Scientist: The target is a thymidylate kinase-like domain-containing protein from Bacteria.
Target sequence: MLDANKKDRKKKNIPLIVEVAGLAGAGKTTLVRLMSQRMGRIFVGPELELRRINQIPIFVAQVTSLLPFLLQSCLTSRWFTWDELKAMAYLNGWTRILAQQATSQNMILLLDHGPIFKMATLNAFGPERLKKKGAEKWWNKMFEQWAHTLDMIIWLDAPNTILRDRINNRVQKHIVKGKPQQETEEFLTLYRKSFEEILAAMKSKSGPTFYQIDRASNSIENVVDEILYVLARNN
Starting binder sequence: DDKVIIFYIFSNDDDDYKLWKFSNEDVTVFVEKTKKGLTILFIDKDGNALLFIFEYDEDGDIELVFVFVRNEDGDFVLIYVDEN

This is the structural model for those sequences.
């Protein structure tokens, strides 16, 4: 008998919330697309969009709870960007929305830019307010609630050299695309360290299953097949 | 958080304009939605204020974000601009 309620070995269709995490160039977007094309219960999880009127009250509630951080940030460090503010609002309160959607529609929600991504980005590049002593309580709350919400974290790992080549050769814009090799290496190293810190904190909370994949030695198709096999066994 | 109370909602028949007021003992929030954008004002119990102005593009996506904070003189000071 498995230890976790959500990870029971019985063959049935159970809802799951899964994040695919990895540095730029690791193949997250391709993996998510292929997985959703291959299995009809896999859907990309929703993001916060203020053009949707039903999300305005949710955003207001989250910003209200963040208000002390937001006001103090003006005094002690640079202001949060719009993407950072959306990330904090998502982290504060999106757990319930994801859980309700996964359960009510009996689906596997796949997160490309989920809580691990958002926490790692804020940890690496966010304003200093988040790195100060007063933020520890907020971070611990985020680790705890997201450890209870995520069922699985898939870490797509690759050497920085491979990531640089992929970033420079793809169509999408990226902050380091076309930049000197040293600047790109510093960016990737900082970001990798941040992901490793977030993943370690999540592992200490006991909750999601962690699955690390070496993209340097595995084709994307083999990775897709392996993950779908694991997901099908849980369903 | 659970204690946010809506005191007033106004909208026209075409959903071209909506106005909300949310409050609890610690904060009051005003939200105004128009075809051109979204304005959100937060005021805490001490009179500190945070004002967001979002401007839509032609497709209804947020194109510009302005953030203001109220200073000690009561004036709103722009602290951030983001173009999407």
């Amino acid at each position: 008998m498995l230890d976790a309620n959500k990870k029971d070995r019985k063959k049935k269709n159970i809802p799951l919330i899964v994040e695919v995490a990895g540095l730029a160039g690791a193949g997250k977007t391709t993996l998510v697309r292929l997985m959703s094309q291959r299995m009809g219960r896999i859907f990309v999880g929703p993001e916060l969009e203020l053009r949707r009127i039903n999300q305005i009250p949710i955003f207001v509630a989250q910003v209200t709870s963040l208000l002390p951080f937001l006001l103090q940030s003006c005094l002690t460090s640079r202001w949060f960007t719009w993407d950072e503010l959306k990330a904090m609002a998502y982290l504060n309160g999106w757990t319930r929305i994801l859980a309700q959607q996964a359960t009510s529609q009996n689906m596997i929600l796949l997160l490309d830019h989920g809580p691990i991504f958002k926490m790692a980005t804020l940890n690496a590049f966010g304003p200093e307010r988040l790195k100060k002593k007063g933020a520890e309580k907020w971070w611990n709350k985020m680790f705890e609630q997201w450890a209870h919400t995520l069922d699985m974290i898939i870490w797509l790992d690759a050497p920085n050299t491979i990531l640089r080549d992929r970033i420079n050769n793809r169509v999408q814009k990226h902050i380091v695309k076309g930049k000197p090799q040293q600047e790109t290496e510093e960016f990737l190293t900082l970001y990798r360290k941040s992901f490793e810190e977030i993943l370690a904190a999540m592992k200490s909370k006991s909750g999601p299953t962690f699955y690390q994949i070496d993209r340097a030695s595995n084709s994307i198709e083999n990775v897709v097949d392996e993950i779908l096999y694991v997901l099908a066994r849980n369903n | 958080d659970d204690k946010v109370i809506i005191f007033y909602i106004f909208s026209n028949d075409d959903d071209d304009y909506k106005l909300w007021k949310f409050s609890n003992e610690d904060v009051t929030v005003f939200v105004e939605k128009t075809k051109k954008g979204l304005t959100i004002l937060f005021i805490d119990k001490d009179g500190n204020a945070l004002l967001f102005i979002f401007e839509y593009d032609e497709d209804g996506d947020i194109e510009l974000v302005f953030v203001f904070v109220r200073n000690e003189d009561g004036d709103f000071v722009l602290i951030y601009v983001d173009e999407n």
Structures and effects alike are computed from models of the interface; none is measured.

Scientist: The first step is N24K, on the binder's second strand. What does Asn24 do, and what follows?

Colleague: Asn24 has no lasting contact with the target. With Lys24, predicted affinity falls, so the start remains the running best. The lysine has no reliably modelled position, and the contacts don't explain the loss.

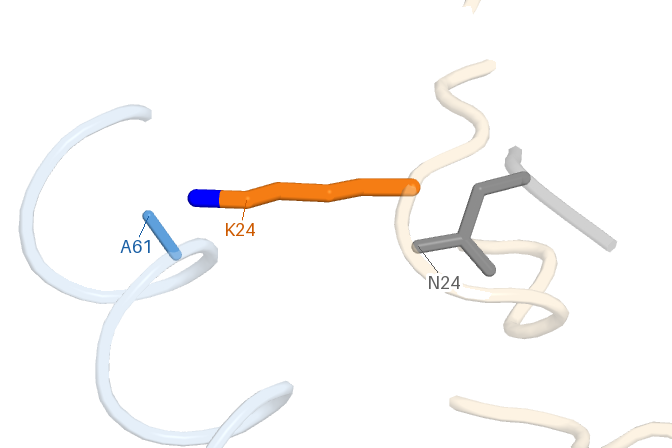
Close-up of N24K, with the old side chain gray, the new one orange and the target's Ala61 blue. These views use one predicted model apiece and draw its polar contacts as dashes; the description keeps to bonds found in a majority of the models.

Scientist: Next is K33Y, on the third strand. What does Lys33 touch?

Colleague: Only glancingly, the target's Arg51 and Ile56. With Tyr33, predicted affinity rises sharply, and the substitution is carried forward. Tyr33 rests against the target's Ile53. A likely reason is that an aromatic side chain suits this spot better than a second positive charge near Arg51.

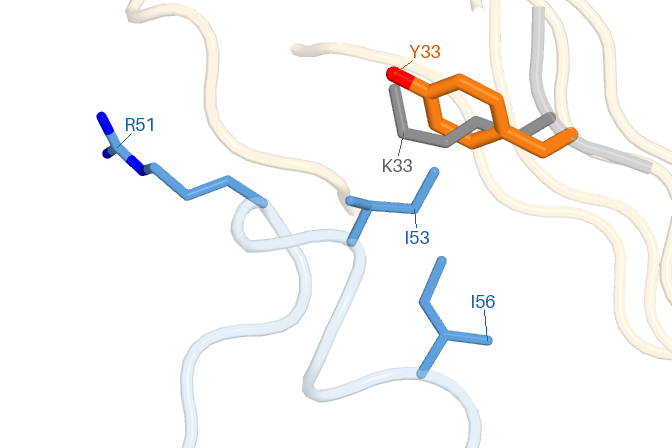
Close-up of K33Y beside the target's Arg51, Ile53 and Ile56.

Scientist: Now four substitutions together: F22Y and V27N on neighboring strands, D59W in a loop and I79W on the last strand.

Colleague: In the running best, Phe22 sits against the target's Pro57 and Val60, Val27 against Thr64 and Leu67, and Ile79 against Cys74 and Trp79. Asp59 only grazes Arg51. Predicted affinity falls sharply, and the set is dropped. Tyr22 loses Pro57 and Asn27 loses Leu67, while Trp59 and Trp79 of the binder touch what their predecessors did. Added polarity against a greasy surface may contribute, but the four are not separated.

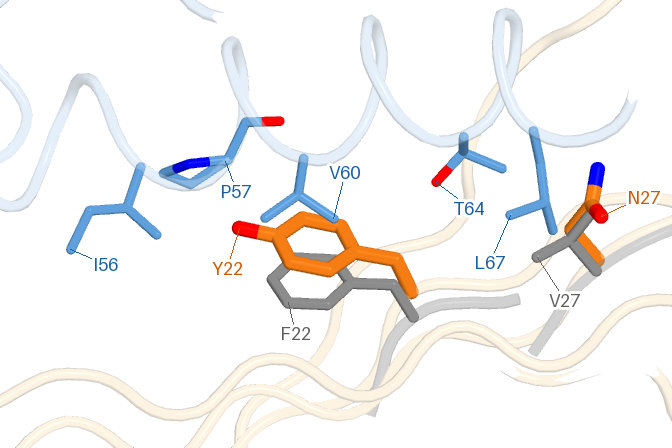
Close-up of F22Y and V27N near the target's Pro57, Val60, Thr64 and Leu67.

Scientist: V67I comes next, on the sixth strand, where Val67 leans on the target's Trp79. Does the larger side chain matter?

Colleague: Predicted affinity is essentially unchanged, and Val67 stays. Ile67 makes only light contact with Trp79 and Leu85, while neighboring contacts reshuffle. Both side chains are nonpolar, which may be why the swap is tolerated.

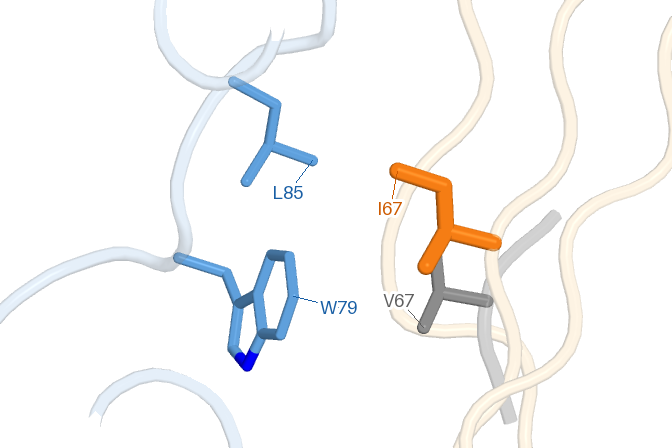
Close-up of V67I by the target's Trp79 and Leu85.

Scientist: Then F22L alone. Phe22 covers the target's Pro57 and Val60.

Colleague: Predicted affinity falls, and Phe22 is kept. Leu22 still reaches both residues, so the contacts don't account for the drop.

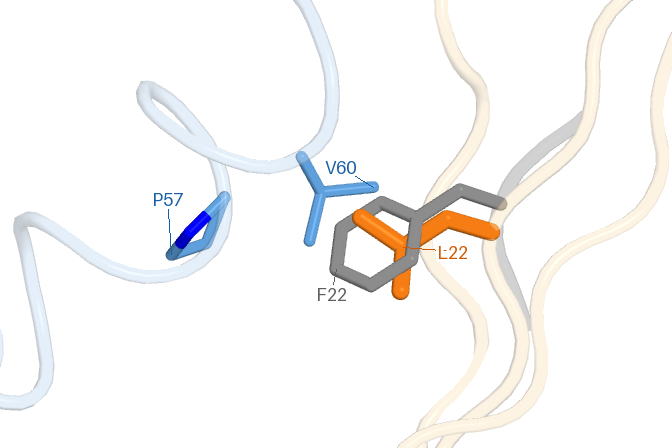
Close-up of F22L against the target's Pro57 and Val60.

Scientist: The next step combines K18F, Y33F and I40T. What do the old residues hold?

Colleague: Lys18 and Tyr33 both lie against the target's Ile53, and Ile40 against Phe59 and Val60. Together the substitutions make predicted affinity fall sharply, and none is kept. Phe33 touches Ile53 and Ile56, but Phe18 and Thr40 have no lasting contact. Thr40, shorter and more polar than isoleucine, may leave greasy surface uncovered, though its share of the loss is unknown.

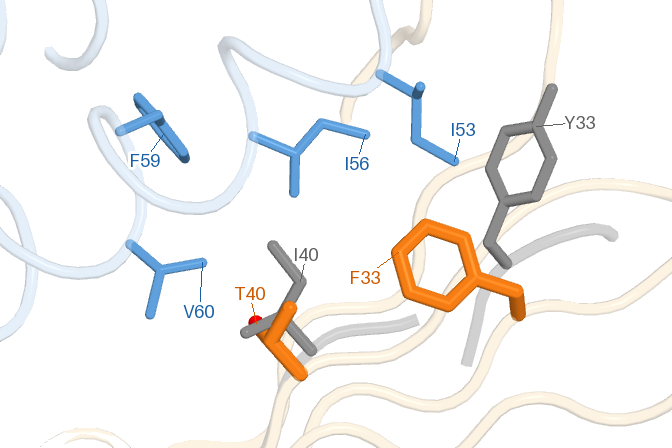
Close-up of Y33F and I40T around the target's Ile53, Ile56, Phe59 and Val60.

Scientist: V29I is on the third strand, where Val29 meets the target's Val60. What does the extra carbon do?

Colleague: Predicted affinity falls sharply, so Val29 stays. Ile29 keeps Val60 and adds Thr64, but the binder's Val27 loses its contacts with Thr64 and Leu67. The larger side chain probably crowds its neighbor.

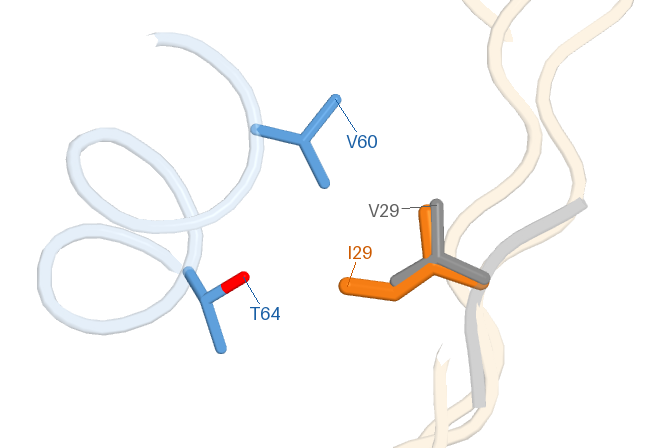
Close-up of V29I beside the target's Val60 and Thr64.

Scientist: Back to position 33 with Y33R. Tyr33 rests on the target's Ile53.

Colleague: Predicted affinity falls sharply, and Tyr33 remains. The side chain of Arg33 hydrogen-bonds to the backbone of the target's Arg51 but gives up Ile53. As with Lys33, a positive charge near Arg51 is a plausible cost.

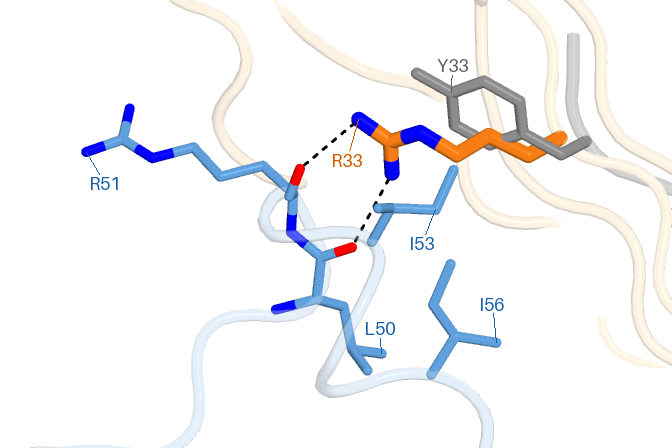
Close-up of Y33R near the target's Arg51, Ile53 and Ile56.

Scientist: What about E63Y, on the sixth strand? Glu63 makes only slight contact with the target's Trp82.

Colleague: Predicted affinity hardly moves, and Glu63 is retained. Tyr63 meets Trp82 just as lightly, so little seems to be at stake here.

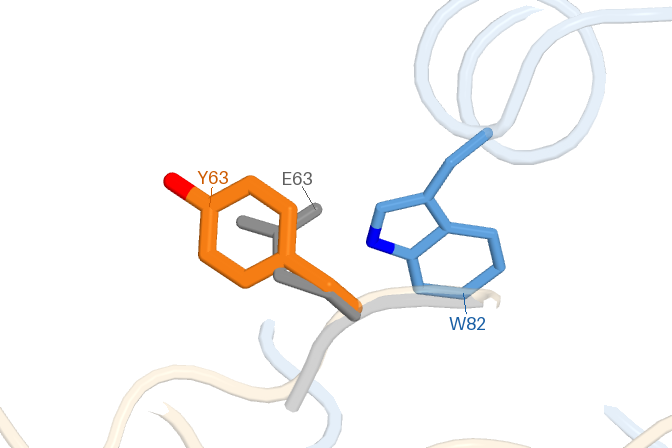
Close-up of E63Y by the target's Trp82.

Scientist: Another set of four: V29S, F54V, V65F and D82Q.

Colleague: Val29 contacts the target's Val60, and Phe54 contacts Phe59 and Trp82. Val65 and Asp82 have no steady partner. Predicted affinity rises, and all four join Tyr33 in the running best. Phe65 now covers the target's Thr81, Trp82 and Leu85. Gln82 touches Thr81, and its side chain hydrogen-bonds to the backbone of Trp82. Val54 keeps Trp82 only, Ser29 has just light contact, and the binder's Asp61 loses a salt bridge with Arg51. The new aromatic contact may help, but no single substitution can take the credit.

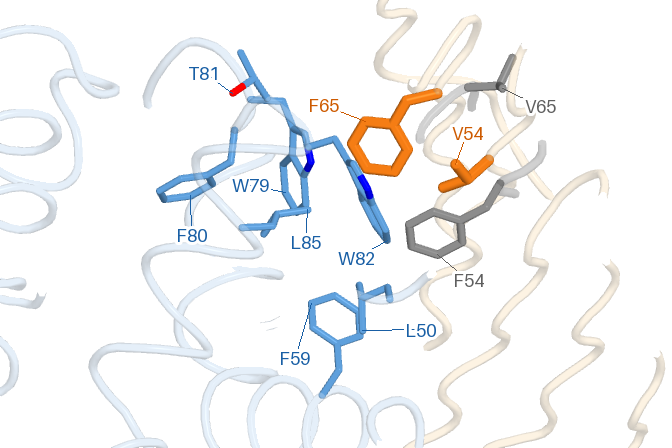
Close-up of V65F and F54V around the target's Phe59, Thr81, Trp82 and Leu85.

Scientist: N24K is tried again in this new background, where Asn24 lightly meets the target's Thr64.

Colleague: Predicted affinity falls sharply, and Asn24 stays. Lys24 hydrogen-bonds to the target's Ser65, but the whole binder is modelled in a different placement. That makes the cause hard to read from contacts; one new hydrogen bond evidently doesn't compensate.

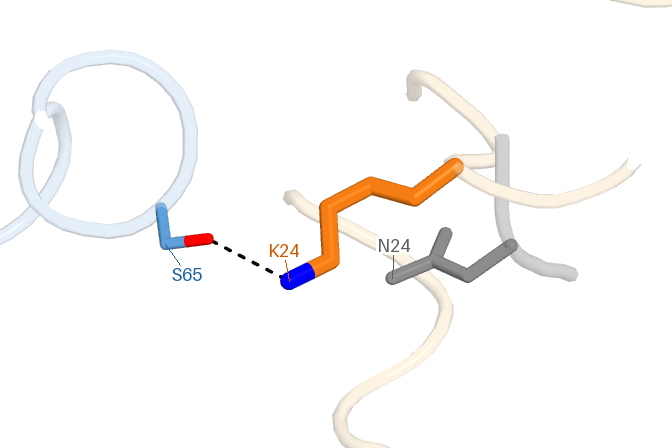
Close-up of N24K at the target's Ser65, with the old binder laid onto the new pose.

Scientist: Now K18Q, V27I, Y56V and Y80F together. What is in place beforehand?

Colleague: Lys18 lies on the target's Ile53, Val27 on Thr64 and Leu67, Tyr56 on Arg51, and Tyr80 on Trp79, Phe80 and Thr81. Predicted affinity falls, and the set is rejected. Gln18 and Phe80 keep their contacts, and Ile27 adds Pro68. Val56 loses Arg51, perhaps because it is smaller, but the set doesn't show which substitution costs most.

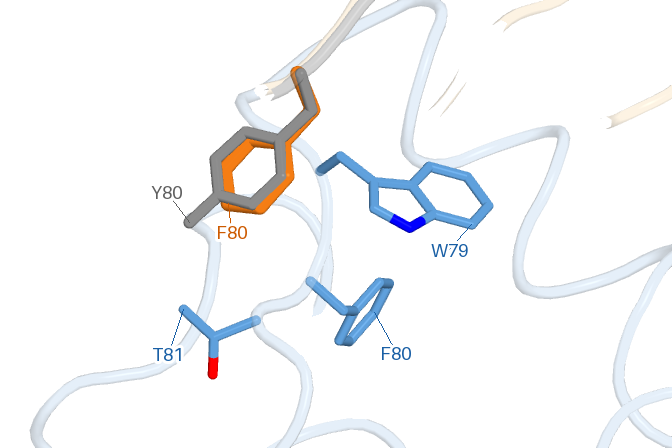
Close-up of Y80F against the target's Trp79, Phe80 and Thr81.

Scientist: Next, W20F, Y33G and L38P, all on strands.

Colleague: Trp20 covers the target's Ile53, Ile56 and Pro57. Tyr33 touches Arg51, Ile53 and Ile56, and its side chain hydrogen-bonds to the backbone of Arg51. Leu38 meets Ile56 and Trp82. Predicted affinity falls sharply, and the running best stands. None of the three new residues is placed reliably. Glycine has no side chain to replace tyrosine's contacts, a likely part of the loss, though the effects aren't separated.

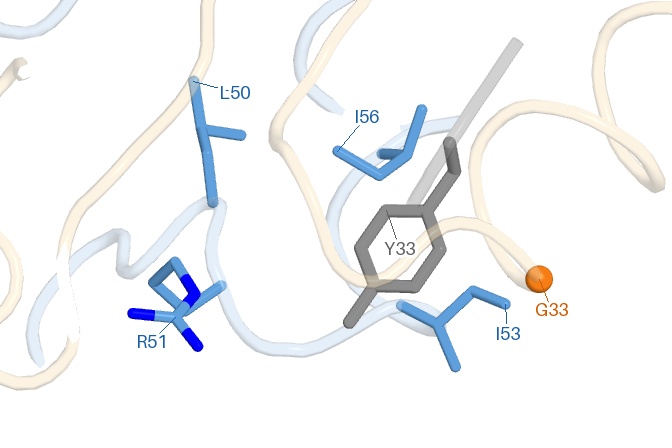
Close-up of Y33G near the target's Arg51, Ile53 and Ile56, with the variant laid onto the earlier design's pose.

Scientist: F22L returns, now with F42L and F66K.

Colleague: Phe22 holds the target's Pro57 and Val60; Phe42 holds Val60, Val63 and Leu67; Phe66 has no steady contact. Predicted affinity rises, and all three substitutions are carried forward. Leu22 adds Ala61, and Leu42 trades Val60 for Thr64. Lys66 still contacts nothing steadily. Smaller nonpolar side chains may fit better here as a pair, but F22L alone lowers predicted affinity in an earlier background, so the source of the gain is open.

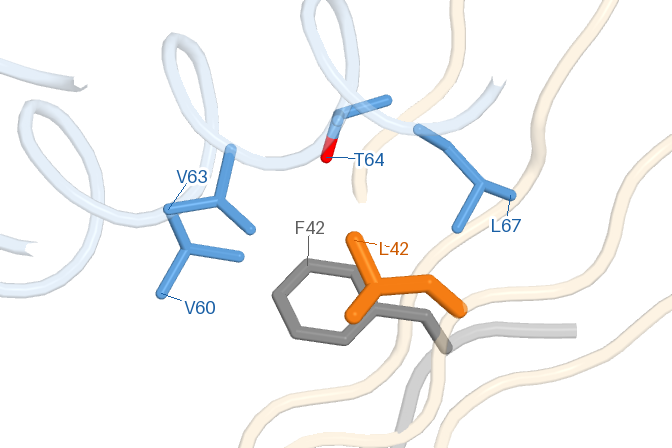
Close-up of F42L among the target's Val60, Val63, Thr64 and Leu67.

Scientist: What of I40A, N48G, L50I and D59N as one step?

Colleague: Ile40 meets the target's Val60, Asn48 meets Leu71, and Leu50 spans Leu67, Leu70, Leu71 and Trp79. The backbone of Asp59 hydrogen-bonds to Arg51. Predicted affinity falls sharply, and nothing is kept. Ile50 retains all four contacts, but Ala40 loses Val60, Gly48 only grazes Leu71, and Asn59 lacks the hydrogen bond. Shrinking two side chains probably uncovers surface, though the shares are unknown.

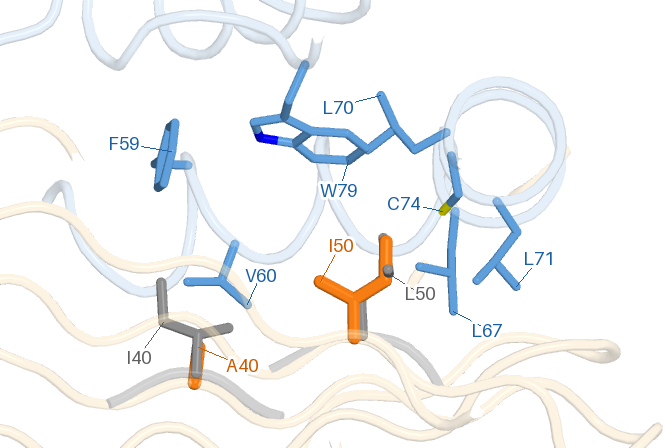
Close-up of L50I and I40A near the target's Val60, Leu67, Leu70, Leu71 and Trp79.

Scientist: L50Q comes with three loop substitutions: D59E, G60S and I62P.

Colleague: Leu50 has the same four partners, and the backbone of Asp59 its hydrogen bond to Arg51. Gly60 lightly meets Arg51, and Ile62 rests on Trp82. Predicted affinity falls sharply, and the set is dropped. None of the new residues has a dependable modelled position. Polar Gln50 is a poor match for leucines and a tryptophan, but the loop changes may matter too.

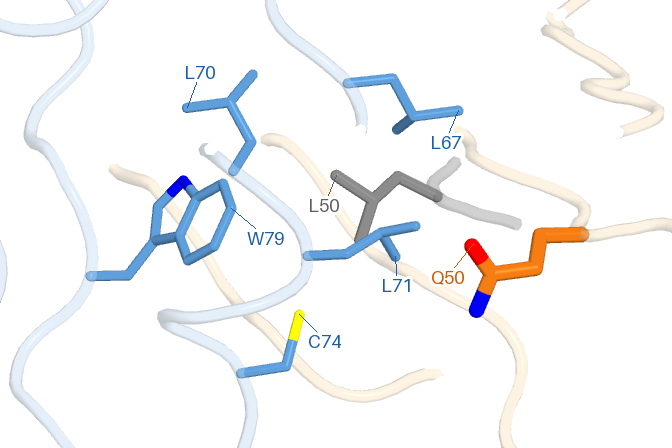
Close-up of L50Q by the target's Leu67, Leu70, Leu71 and Trp79, with the variant laid onto the earlier design's pose.

Scientist: Now L22S, Y33N and D44Y.

Colleague: Leu22 covers the target's Pro57, Val60 and Ala61, Tyr33 covers Ile53 and Ile56, and Asp44 skims Leu67 and Leu71. Predicted affinity falls sharply, and the running best is unchanged. Ser22 has no lasting contact and Asn33 keeps only Ile56, while Tyr44 gains Thr64 and Leu67. Two small polar residues replacing nonpolar or aromatic ones may outweigh that gain.

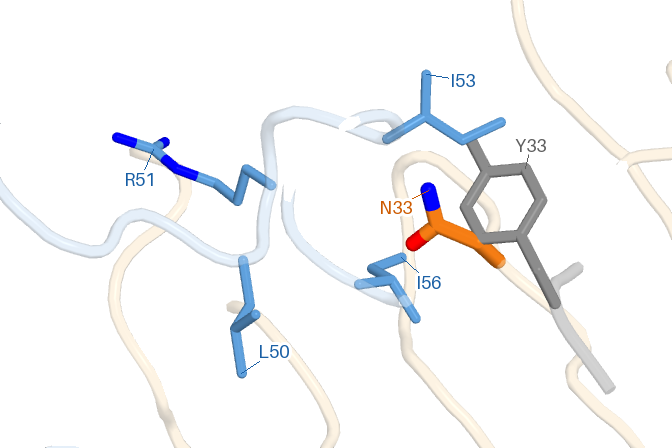
Close-up of Y33N near the target's Arg51, Ile53 and Ile56.

Scientist: And L42D, on the fourth strand, where Leu42 sits among the target's Val63, Thr64 and Leu67?

Colleague: Predicted affinity falls sharply, and Leu42 stays. Asp42 has no trustworthy modelled position. A negative charge facing largely nonpolar residues is the likely problem.

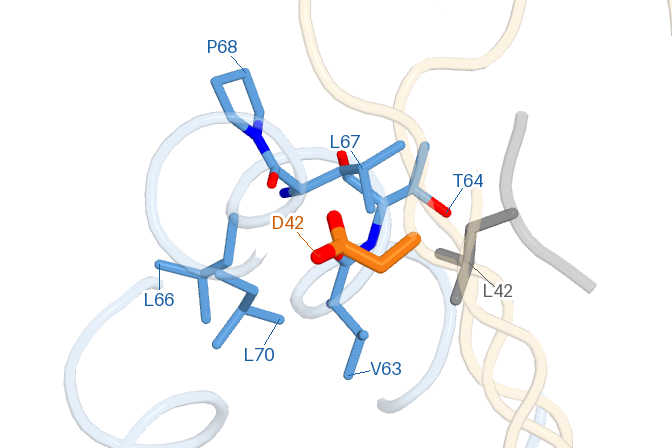
Close-up of L42D by the target's Val63, Thr64 and Leu67, with the variant laid onto the earlier design's pose.

Scientist: Which design is best overall?

Colleague: The one carrying K33Y, V29S, F54V, V65F, D82Q, F22L, F42L and F66K. Its predicted affinity is far above the start's.
Final binder sequence: DDKVIIFYIFSNDDDDYKLWKLSNEDVTSFVEYTKKGLTILLIDKDGNALLFIVEYDEDGDIELFKVFVRNEDGDFVLIYVQEN

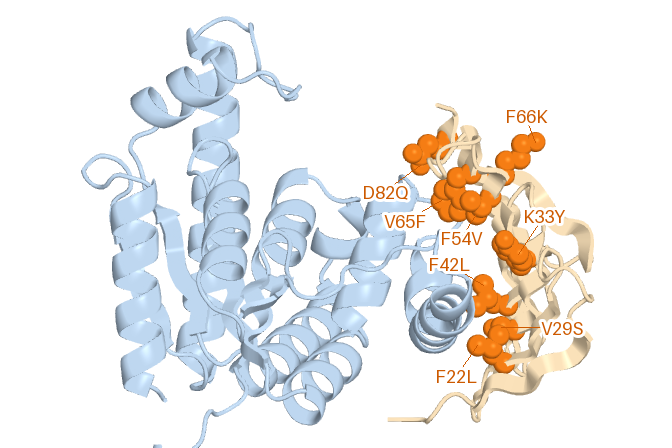
The whole final complex, with the target pale blue, the binder pale orange and the side chains that differ from the start as orange spheres.

Scientist: So what does this target want from a binder?

Colleague: The predictions favor a broad nonpolar face against the target's helices, from Ile53 through Val60 to Leu71. Binder positions 20, 22, 40, 42 and 50 carry much of it. Leucine serves at 42 and 50, isoleucine at 40 and tryptophan at 20. Aspartate at 42 is costly by itself; polar or shrunken residues at 22, 40 and 50 appear only in losing sets, so their individual costs are uncertain. At 22, phenylalanine or leucine can work, depending on the background.

Position 33 favors tyrosine, beside Ile53, Ile56 and Arg51. Lysine and arginine are clearly poorer there, each in a direct comparison. Position 29 favors a small side chain: isoleucine hurts alone, while serine arrives within a winning set. Toward the target's Trp82, Phe65 and Gln82 look useful, though they are never tested apart. Near Arg51, the final model keeps Asp59's backbone hydrogen bond and Asp61's salt bridge.

Lysine at 24 is best avoided, since it lowers predicted affinity in both backgrounds. Positions 63 and 67 tolerate the single substitutions tried. The broader lesson is to match the nonpolar surface first: a new hydrogen bond, as with Arg33 or Lys24, doesn't guarantee a predicted gain.